Q: A tryptophan stands out in the loop near this target's C-terminus, just past a helix that the binder lies against. The target is a type I restriction modification DNA specificity domain-containing protein from Fibrobacter, and the design is an 83-residue, three-helix minibinder.

Target: MINFADCLKMTQYVYGFANVSLGDIAKVERGKRITKSETKDRGKYPVFCCSLNPFGYLDEWNFPGDRVLVINKGNAGDIGYRRERFFACNPCFVLTASEYVIPKYLYHYLCSRRGDLKQRVSGVIPFLKTVDLENFPVILPPLEKQIEIVNRLKVAESYLAGGWGDIA

Starting binder: MIEELLKLFDKIQEEMLNKIEDDIIKEVFKENQDSYRDEFKKKLKENEKKGISKEDLKKFLRKFLKKFITKVFPLAFVRLIKE

Co-folded model of the target and the binder:
Amino acid sequence: MINFADCLKMTQYVYGFANVSLGDIAKVERGKRITKSETKDRGKYPVFCCSLNPFGYLDEWNFPGDRVLVINKGNAGDIGYRRERFFACNPCFVLTASEYVIPKYLYHYLCSRRGDLKQRVSGVIPFLKTVDLENFPVILPPLEKQIEIVNRLKVAESYLAGGWGDIA
Amino acid sequence: MIEELLKLFDKIQEEMLNKIEDDIIKEVFKENQDSYRDEFKKKLKENEKKGISKEDLKKFLRKFLKKFITKVFPLAFVRLIKE
Repeated sequence: MINFADCLKMTQYVYGFANVSLGDIAKVERGKRITKSETKDRGKYPVFCCSLNPFGYLDEWNFPGDRVLVINKGNAGDIGYRRERFFACNPCFVLTASEYVIPKYLYHYLCSRRGDLKQRVSGVIPFLKTVDLENFPVILPPLEKQIEIVNRLKVAESYLAGGWGDIA
Repeated sequence: MIEELLKLFDKIQEEMLNKIEDDIIKEVFKENQDSYRDEFKKKLKENEKKGISKEDLKKFLRKFLKKFITKVFPLAFVRLIKE
């Protein structure tokens, strides 16, 4: 019997990539319900809710770093990345990468597909469902290709980040 | 004043392009420069009518250049996957 890992590796070897569901390669979790009055204007950890801008701050965290954030309400389909510990509240999805995907690759991939994510928001109220994310298609090359792509983008970004000081 | 800021925009874009060593990422930047320059020019004309100061326009230039990078990187990612 061929397990998922062996099937994935074989497909990646033969075709250069595999088509998988996001739920096959990452854990999709929602943050905790919290109100504005429970947060403070300052603290150790940012609180993310309906936006990638902090809702408030707390001295506690509920997710470790290296996580992809997907905003469920308000700015549905906005994609973020947190390197450090943070607190996510209910409208925020948090994606924990499995061993099959580099967290930053997943971040970049979802950013490139943000338009498709917004189109999956149905009807009158723009919000994403857990099932919409879990079933979302991911193009998944081998880990070494994922690392290569992430590194190439990281190097280019670092070169460009320092160029604005000339505007006096 | 618009011409001065457009010249500065073009100079910064050229510097950005020269710093990019990755051929594929550089190509994506080149492909998108003209459309973003046209959008920047349009926005400058709108802000000039409002009487915004030179210092505020420089801040606007910085914000717009950051927005350009943010929009080009997803396009570069798609190109790198297809390579």

How should I read the results?

A: Every gain, loss or lack of change is estimated by computation rather than measured, as is every structure. Each candidate is compared with the parent sequence, the best design so far. Residues numbered above 100 here are the target's, and the rest are the binder's.

Q: What happens with p.Met16Tyr and p.Lys66Asp?

A: Predicted affinity rises. In helix 1, Tyr16 keeps methionine's contact with the target's Leu160. In helix 3, Asp66 meets that tryptophan, Trp164, whereas lysine has no lasting partner. Either substitution could be responsible, and both enter the parent sequence.

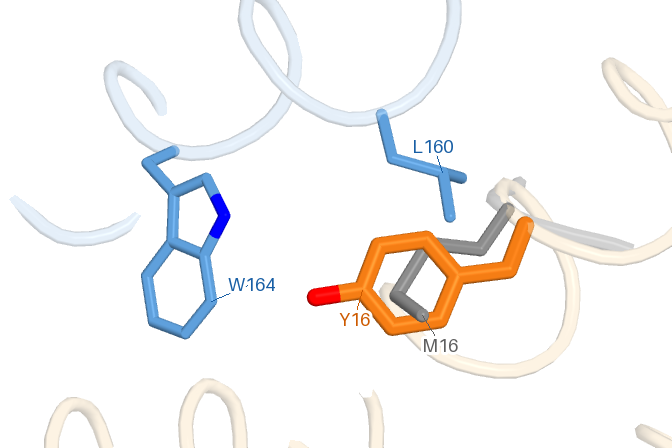
The p.Met16Tyr substitution, with the old side chain gray, the new one orange, and target Leu160 and Trp164 blue. Each close-up shows one of several predicted models, with close polar atoms joined by dashes; the description keeps to bonds found in a majority of the models.

Q: And p.Ile12Val, p.Leu61Lys and p.Glu83Lys?

A: This candidate comes out far behind in the prediction. Positions 12 and 61 trade target Ile167 for Trp164, whose backbone accepts a hydrogen bond from Lys61. At the binder's tip, Glu83's salt bridge with Arg152 gives way to neighboring positive charges, a plausible cost.

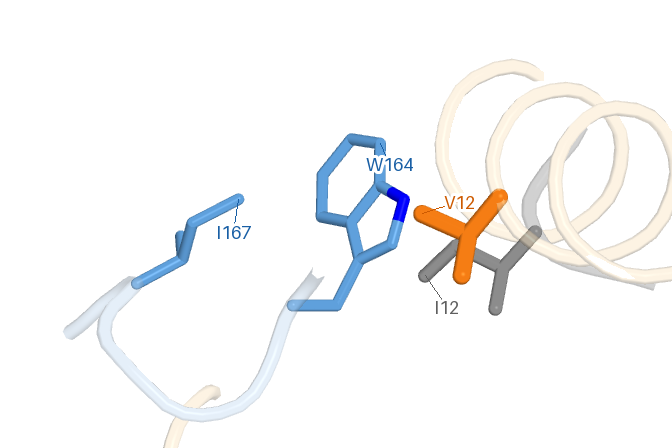
The p.Ile12Val substitution with target Trp164 and Ile167.

Q: How about p.Ile24Pro, p.Ile25Ala and p.Phe29Tyr, all in helix 2?

A: They are strongly disfavored by the calculation, which yields no reliable placement. In the parent sequence, Ile24 grazes Arg152, Ile25 rests against Arg152, Leu153 and Ala156, and Phe29 meets Leu160. Alanine may remove useful nonpolar surface, and proline may disturb the helix.

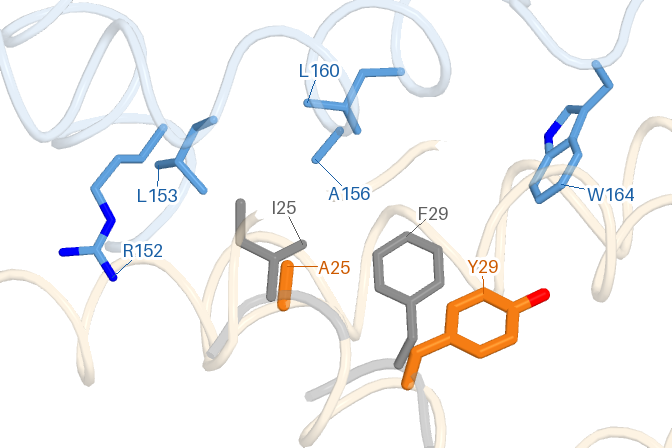
The p.Ile25Ala and p.Phe29Tyr substitutions with target Arg152, Leu153, Ala156 and Leu160.

Q: What do p.Arg62Lys and p.Leu65Val do?

A: Predicted affinity falls. Both helix 3 positions keep Trp164 but lose Ile167, which also slips away from the binder's Leu61. The shorter side chains preserve charge and hydrophobic character but may lack the reach for the target's tail.

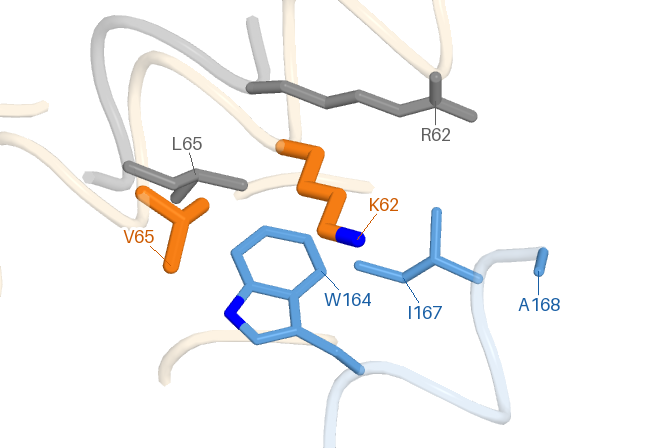
The p.Arg62Lys and p.Leu65Val substitutions with target Trp164, Ile167 and Ala168.

Q: What about p.Tyr16Met, p.Asp23Lys and p.Leu80Ile?

A: The prediction puts this candidate far behind. Position 16 moves from Leu160 to Trp164, while position 23 has no stable partner either way. Ile80, in helix 3, keeps Ile149 and Arg152 but loses Leu153, perhaps because it branches nearer the backbone. The binder's Ile25 and Phe29 also lose Arg152 and Leu160, respectively.

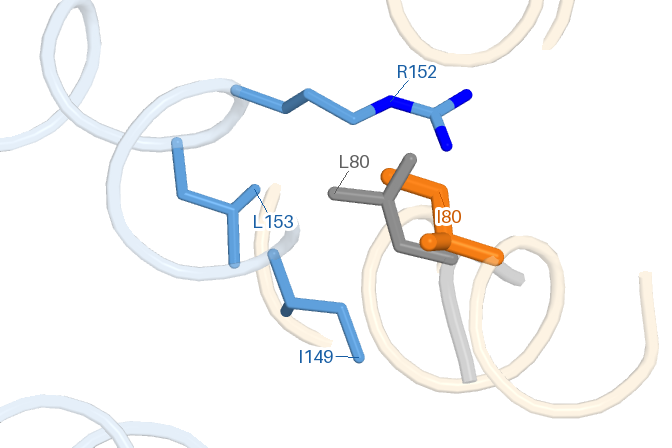
The p.Leu80Ile substitution with target Ile149, Arg152 and Leu153.

Q: And p.Ile24Pro with p.Phe73Gly and p.Glu83Tyr?

A: Predicted affinity falls sharply. Phe73, in helix 3, covers Leu153, Ala156, Glu157 and Leu160, and glycine holds none of them. Tyr83 gives up the Arg152 salt bridge and only brushes Lys145, while position 24 still skims Arg152. The lost packing and charge pairing seem to outweigh new hydrogen bonds from Arg62 and Asp66 to Trp164.

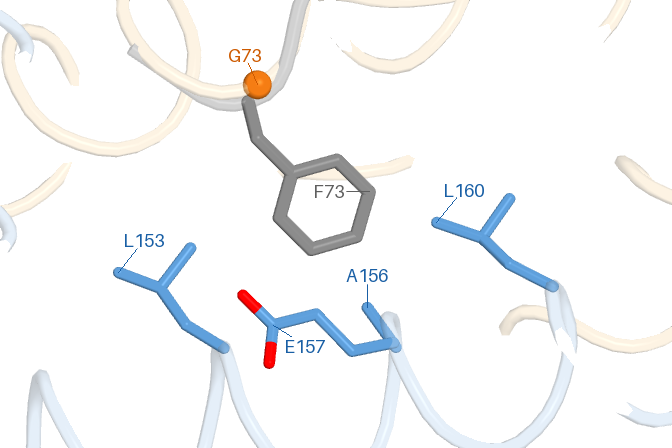
The p.Phe73Gly substitution with target Leu153, Ala156, Glu157 and Leu160.

Q: How do p.Leu65Tyr, p.Phe73His and p.Phe77Asp fare?

A: The calculation heavily disfavors them and finds no trustworthy arrangement. In the parent sequence, Phe77 of helix 3 nestles among the target's Tyr105, His108, Tyr109, Ser112, Ile149 and Leu153. Burying aspartate in that largely nonpolar pocket would probably be costly. The other substitutions also add polarity at packing positions, so the blame cannot be separated.

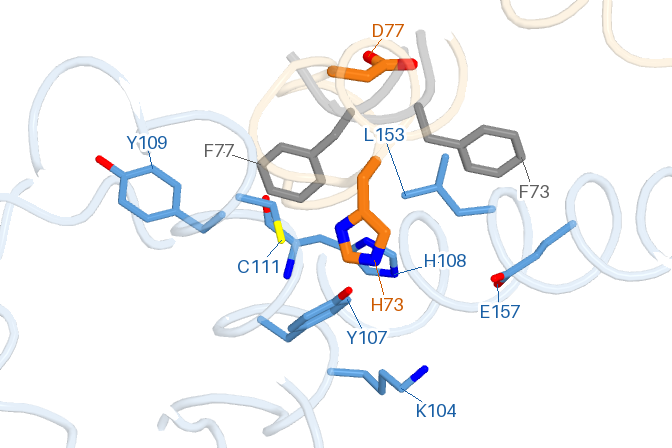
The p.Phe77Asp and p.Phe73His substitutions, laid onto the parent sequence's pose, with target His108, Tyr109, Leu153 and Glu157.

Q: What follows from p.Glu15Lys, p.Asp22Ser and p.Phe77Thr?

A: There is a large fall in predicted affinity. Thr77 retains only Tyr109 from the pocket, and Ser22, in the loop after helix 1, replaces a salt bridge to Arg152 with a hydrogen bond. Lys15 removes a like-charge pairing with Asp166 but finds no steady partner. Any relief there is apparently too small to compensate.

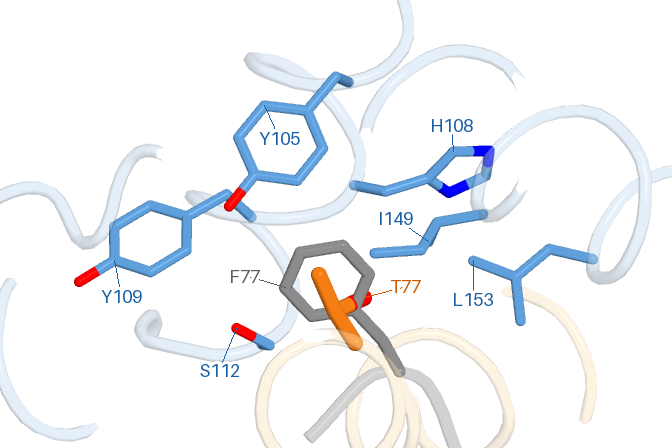
The p.Phe77Thr substitution with target Tyr105, His108, Tyr109 and Leu153.

Q: What about p.Tyr16Ile, p.Ile20Ala and p.Leu61His?

A: This candidate comes out behind in the prediction. Ile16 only grazes Leu160 and its neighbors, and loop residue 20 shifts from Leu160 to Tyr159. His61 leaves Ile167 to hydrogen-bond with Trp164 and the Leu160 backbone. Meanwhile, the binder's Leu65 trades Trp164 for Leu160, which Ile69 loses. The new bonds may not repay the disturbed packing.

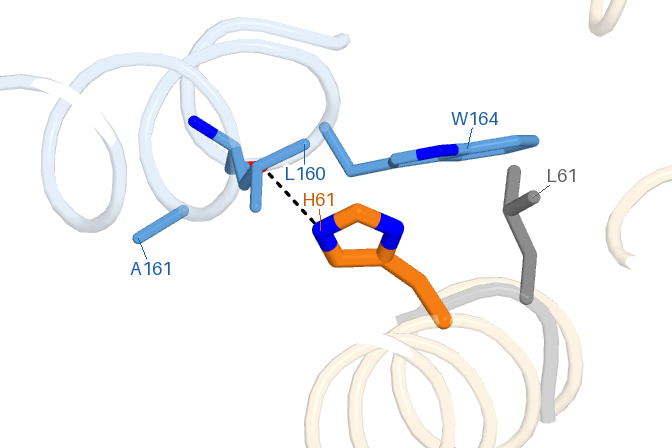
The p.Leu61His substitution, with the old binder laid onto the new pose, beside target Leu160, Ala161 and Trp164.

Q: And p.Phe77Lys with p.Glu83Trp?

A: Predicted affinity drops steeply, and the binder cannot be placed with confidence. Judging from the old contacts, lysine would bring charge into Phe77's pocket, and tryptophan could not replace Glu83's salt bridge with Arg152.

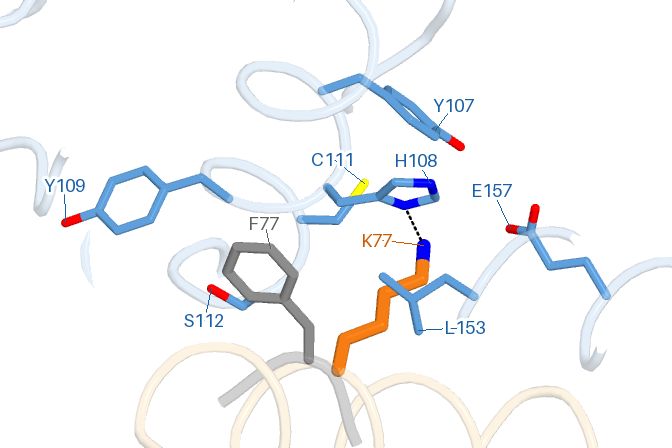
The p.Phe77Lys substitution with target His108, Tyr109, Ser112 and Leu153.

Q: What happens with p.Arg62Met and p.Val78Ala?

A: The pair is disfavored by the calculation. Met62 keeps Trp164, but both it and Leu61 lose Ile167. Further along helix 3, Ala78 gives up valine's faint touch on Ser112. The Lys62 candidate also loses Ile167, suggesting that arginine helps hold the target's tail, though neither isolates it.

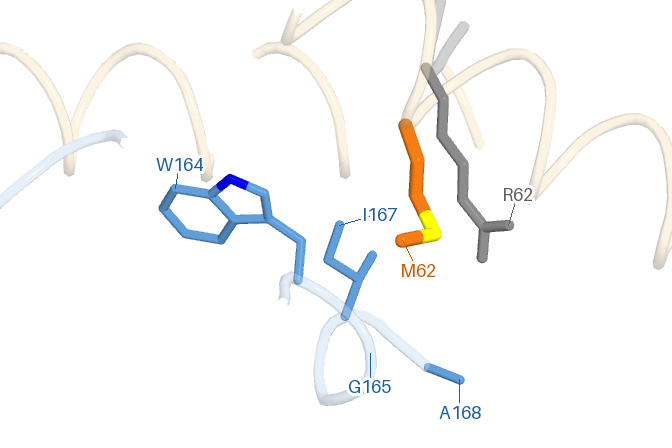
The p.Arg62Met substitution with target Trp164, Gly165, Ile167 and Ala168.

Q: How about p.Thr70Arg, p.Phe73Ile and p.Ile81Leu, all in helix 3?

A: This candidate comes out ahead in the prediction. Arg70 reaches Leu160 and Trp164, where threonine has no steady contact. Ile73 keeps Leu153, Ala156 and Glu157, exchanging Leu160 for Trp164. Leu81 settles against Tyr105, Ile139, Pro141 and Ile149, a patch isoleucine only skims.

Elsewhere, Tyr16 moves from Leu160 to Tyr159 and gains a backbone hydrogen bond there, Ile20 also meets Tyr159, and helix 2 loses Ala156 and Leu160. Fuller coverage by helix 3 may explain the gain, but no substitution earns it alone. All three join the parent sequence.

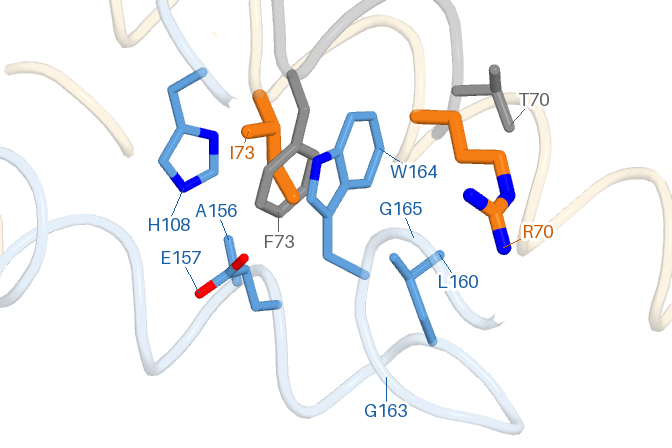
The p.Phe73Ile and p.Thr70Arg substitutions with target Ala156, Glu157, Leu160 and Trp164.

Q: What do p.Ile69Met and p.Leu81Tyr do?

A: Predicted affinity falls. Tyr81 keeps only Ile139 from leucine's patch, perhaps because its ring fits poorly. Met69, also in helix 3, holds Leu160 but swaps Tyr159 for Ala156. Target Tyr159 also loses its hydrogen bond with Tyr16 and its contact with Ile20.

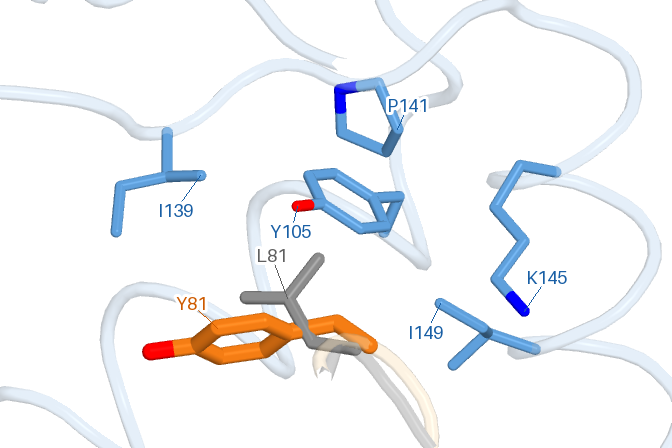
The p.Leu81Tyr substitution with target Tyr105, Ile139, Pro141 and Ile149.

Q: And p.Ile25Asp with p.Ala76Asp?

A: They come out far behind in the prediction. Asp25 gains a salt bridge to Arg152 but surrenders isoleucine's packing against Arg152 and Leu153. Asp76, in helix 3, presses on Leu153, which alanine hardly reaches. Putting charges beside this nonpolar residue probably costs more than the bridge returns.

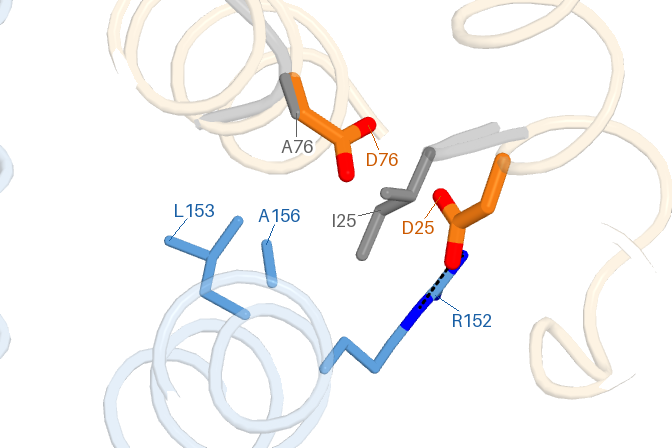
The p.Ile25Asp and p.Ala76Asp substitutions with target Arg152, Leu153 and Ala156.

Q: How do p.Phe77Pro and p.Leu80Phe fare?

A: The calculation strongly disfavors them. Pro77 keeps His108, Ser112 and Leu153 but loses Tyr105, Tyr109 and Ile149, and it may strain helix 3. Phe80 retains leucine's partners, including a backbone hydrogen bond to Lys145, which makes proline the likelier cause.

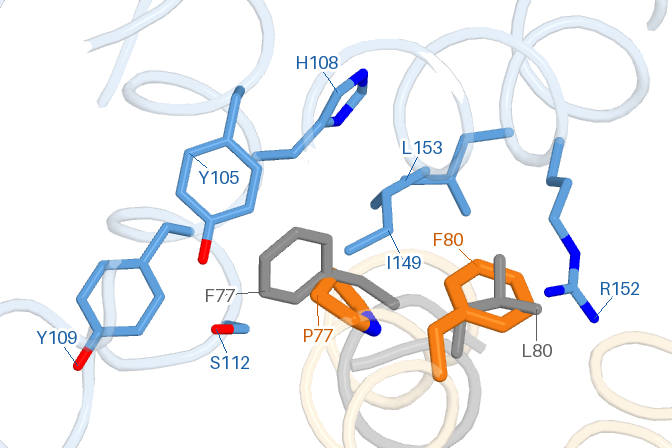
The p.Phe77Pro and p.Leu80Phe substitutions with target Tyr105, Tyr109, Ile149, Arg152 and Leu153.

Q: What about p.Asp22Gln and p.Phe77Ile?

A: Predicted affinity falls a long way, and no dependable pose emerges. Glutamine lacks the charge behind Asp22's salt bridge with Arg152. Isoleucine is nonpolar but may not fill the pocket as Phe77's flat ring does. Without new contacts to inspect, both explanations remain inferences.

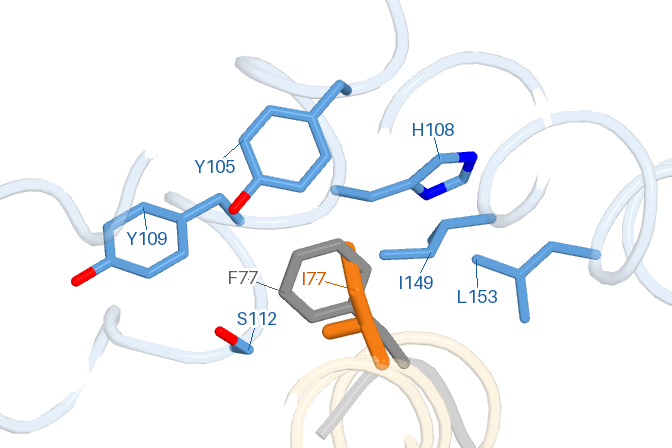
The p.Phe77Ile substitution with target Tyr105, His108, Tyr109 and Ile149.

Q: Which design is best overall?

A: The one carrying p.Met16Tyr, p.Lys66Asp, p.Thr70Arg, p.Phe73Ile and p.Ile81Leu. It comes out far ahead of the start in the prediction, with a confidently modelled interface.

Final binder: MIEELLKLFDKIQEEYLNKIEDDIIKEVFKENQDSYRDEFKKKLKENEKKGISKEDLKKFLRKFLDKFIRKVIPLAFVRLLKE

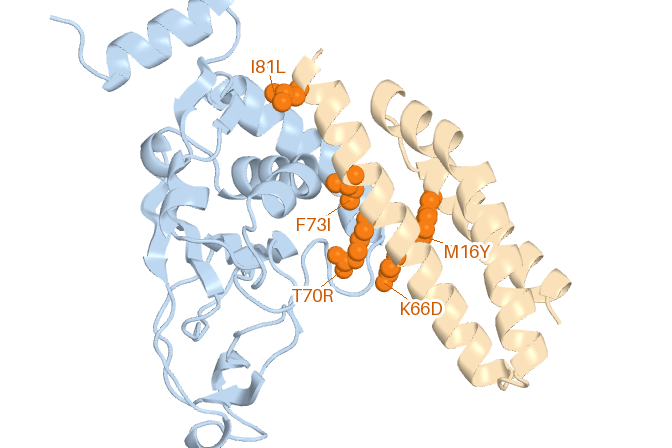
The final complex, with the target pale blue, the binder pale orange, and side chains that differ from the start as orange spheres.

Q: So what does this target want from a binder?

A: The predictions favor a closely fitted nonpolar face on helix 3. Phe77 fills the pocket by the target's Tyr105 and Tyr109, Leu80 and Leu81 cover Ile149, Ile73 lies over Leu153 and Ala156, and Ile69 meets Tyr159 and Leu160. Ile25 adds nonpolar cover for Leu153.

Around that core, the favored design has acidic Asp22 and Glu83 paired with Arg152, with Glu83 also reaching Lys145. A long Arg70 lies against Leu160 and Trp164, while Tyr16, Lys19 and Ile20 gather around Tyr159.

The predictions disfavor candidates that replace Phe77, cut position 25 or 73 down to a tiny side chain, put charge against Leu153, place tyrosine at 81 or remove Arg152's acidic partners. New hydrogen bonds or salt bridges do not appear to make up for lost packing. Because the substitutions come in groups, each of these preferences is inferred from combinations.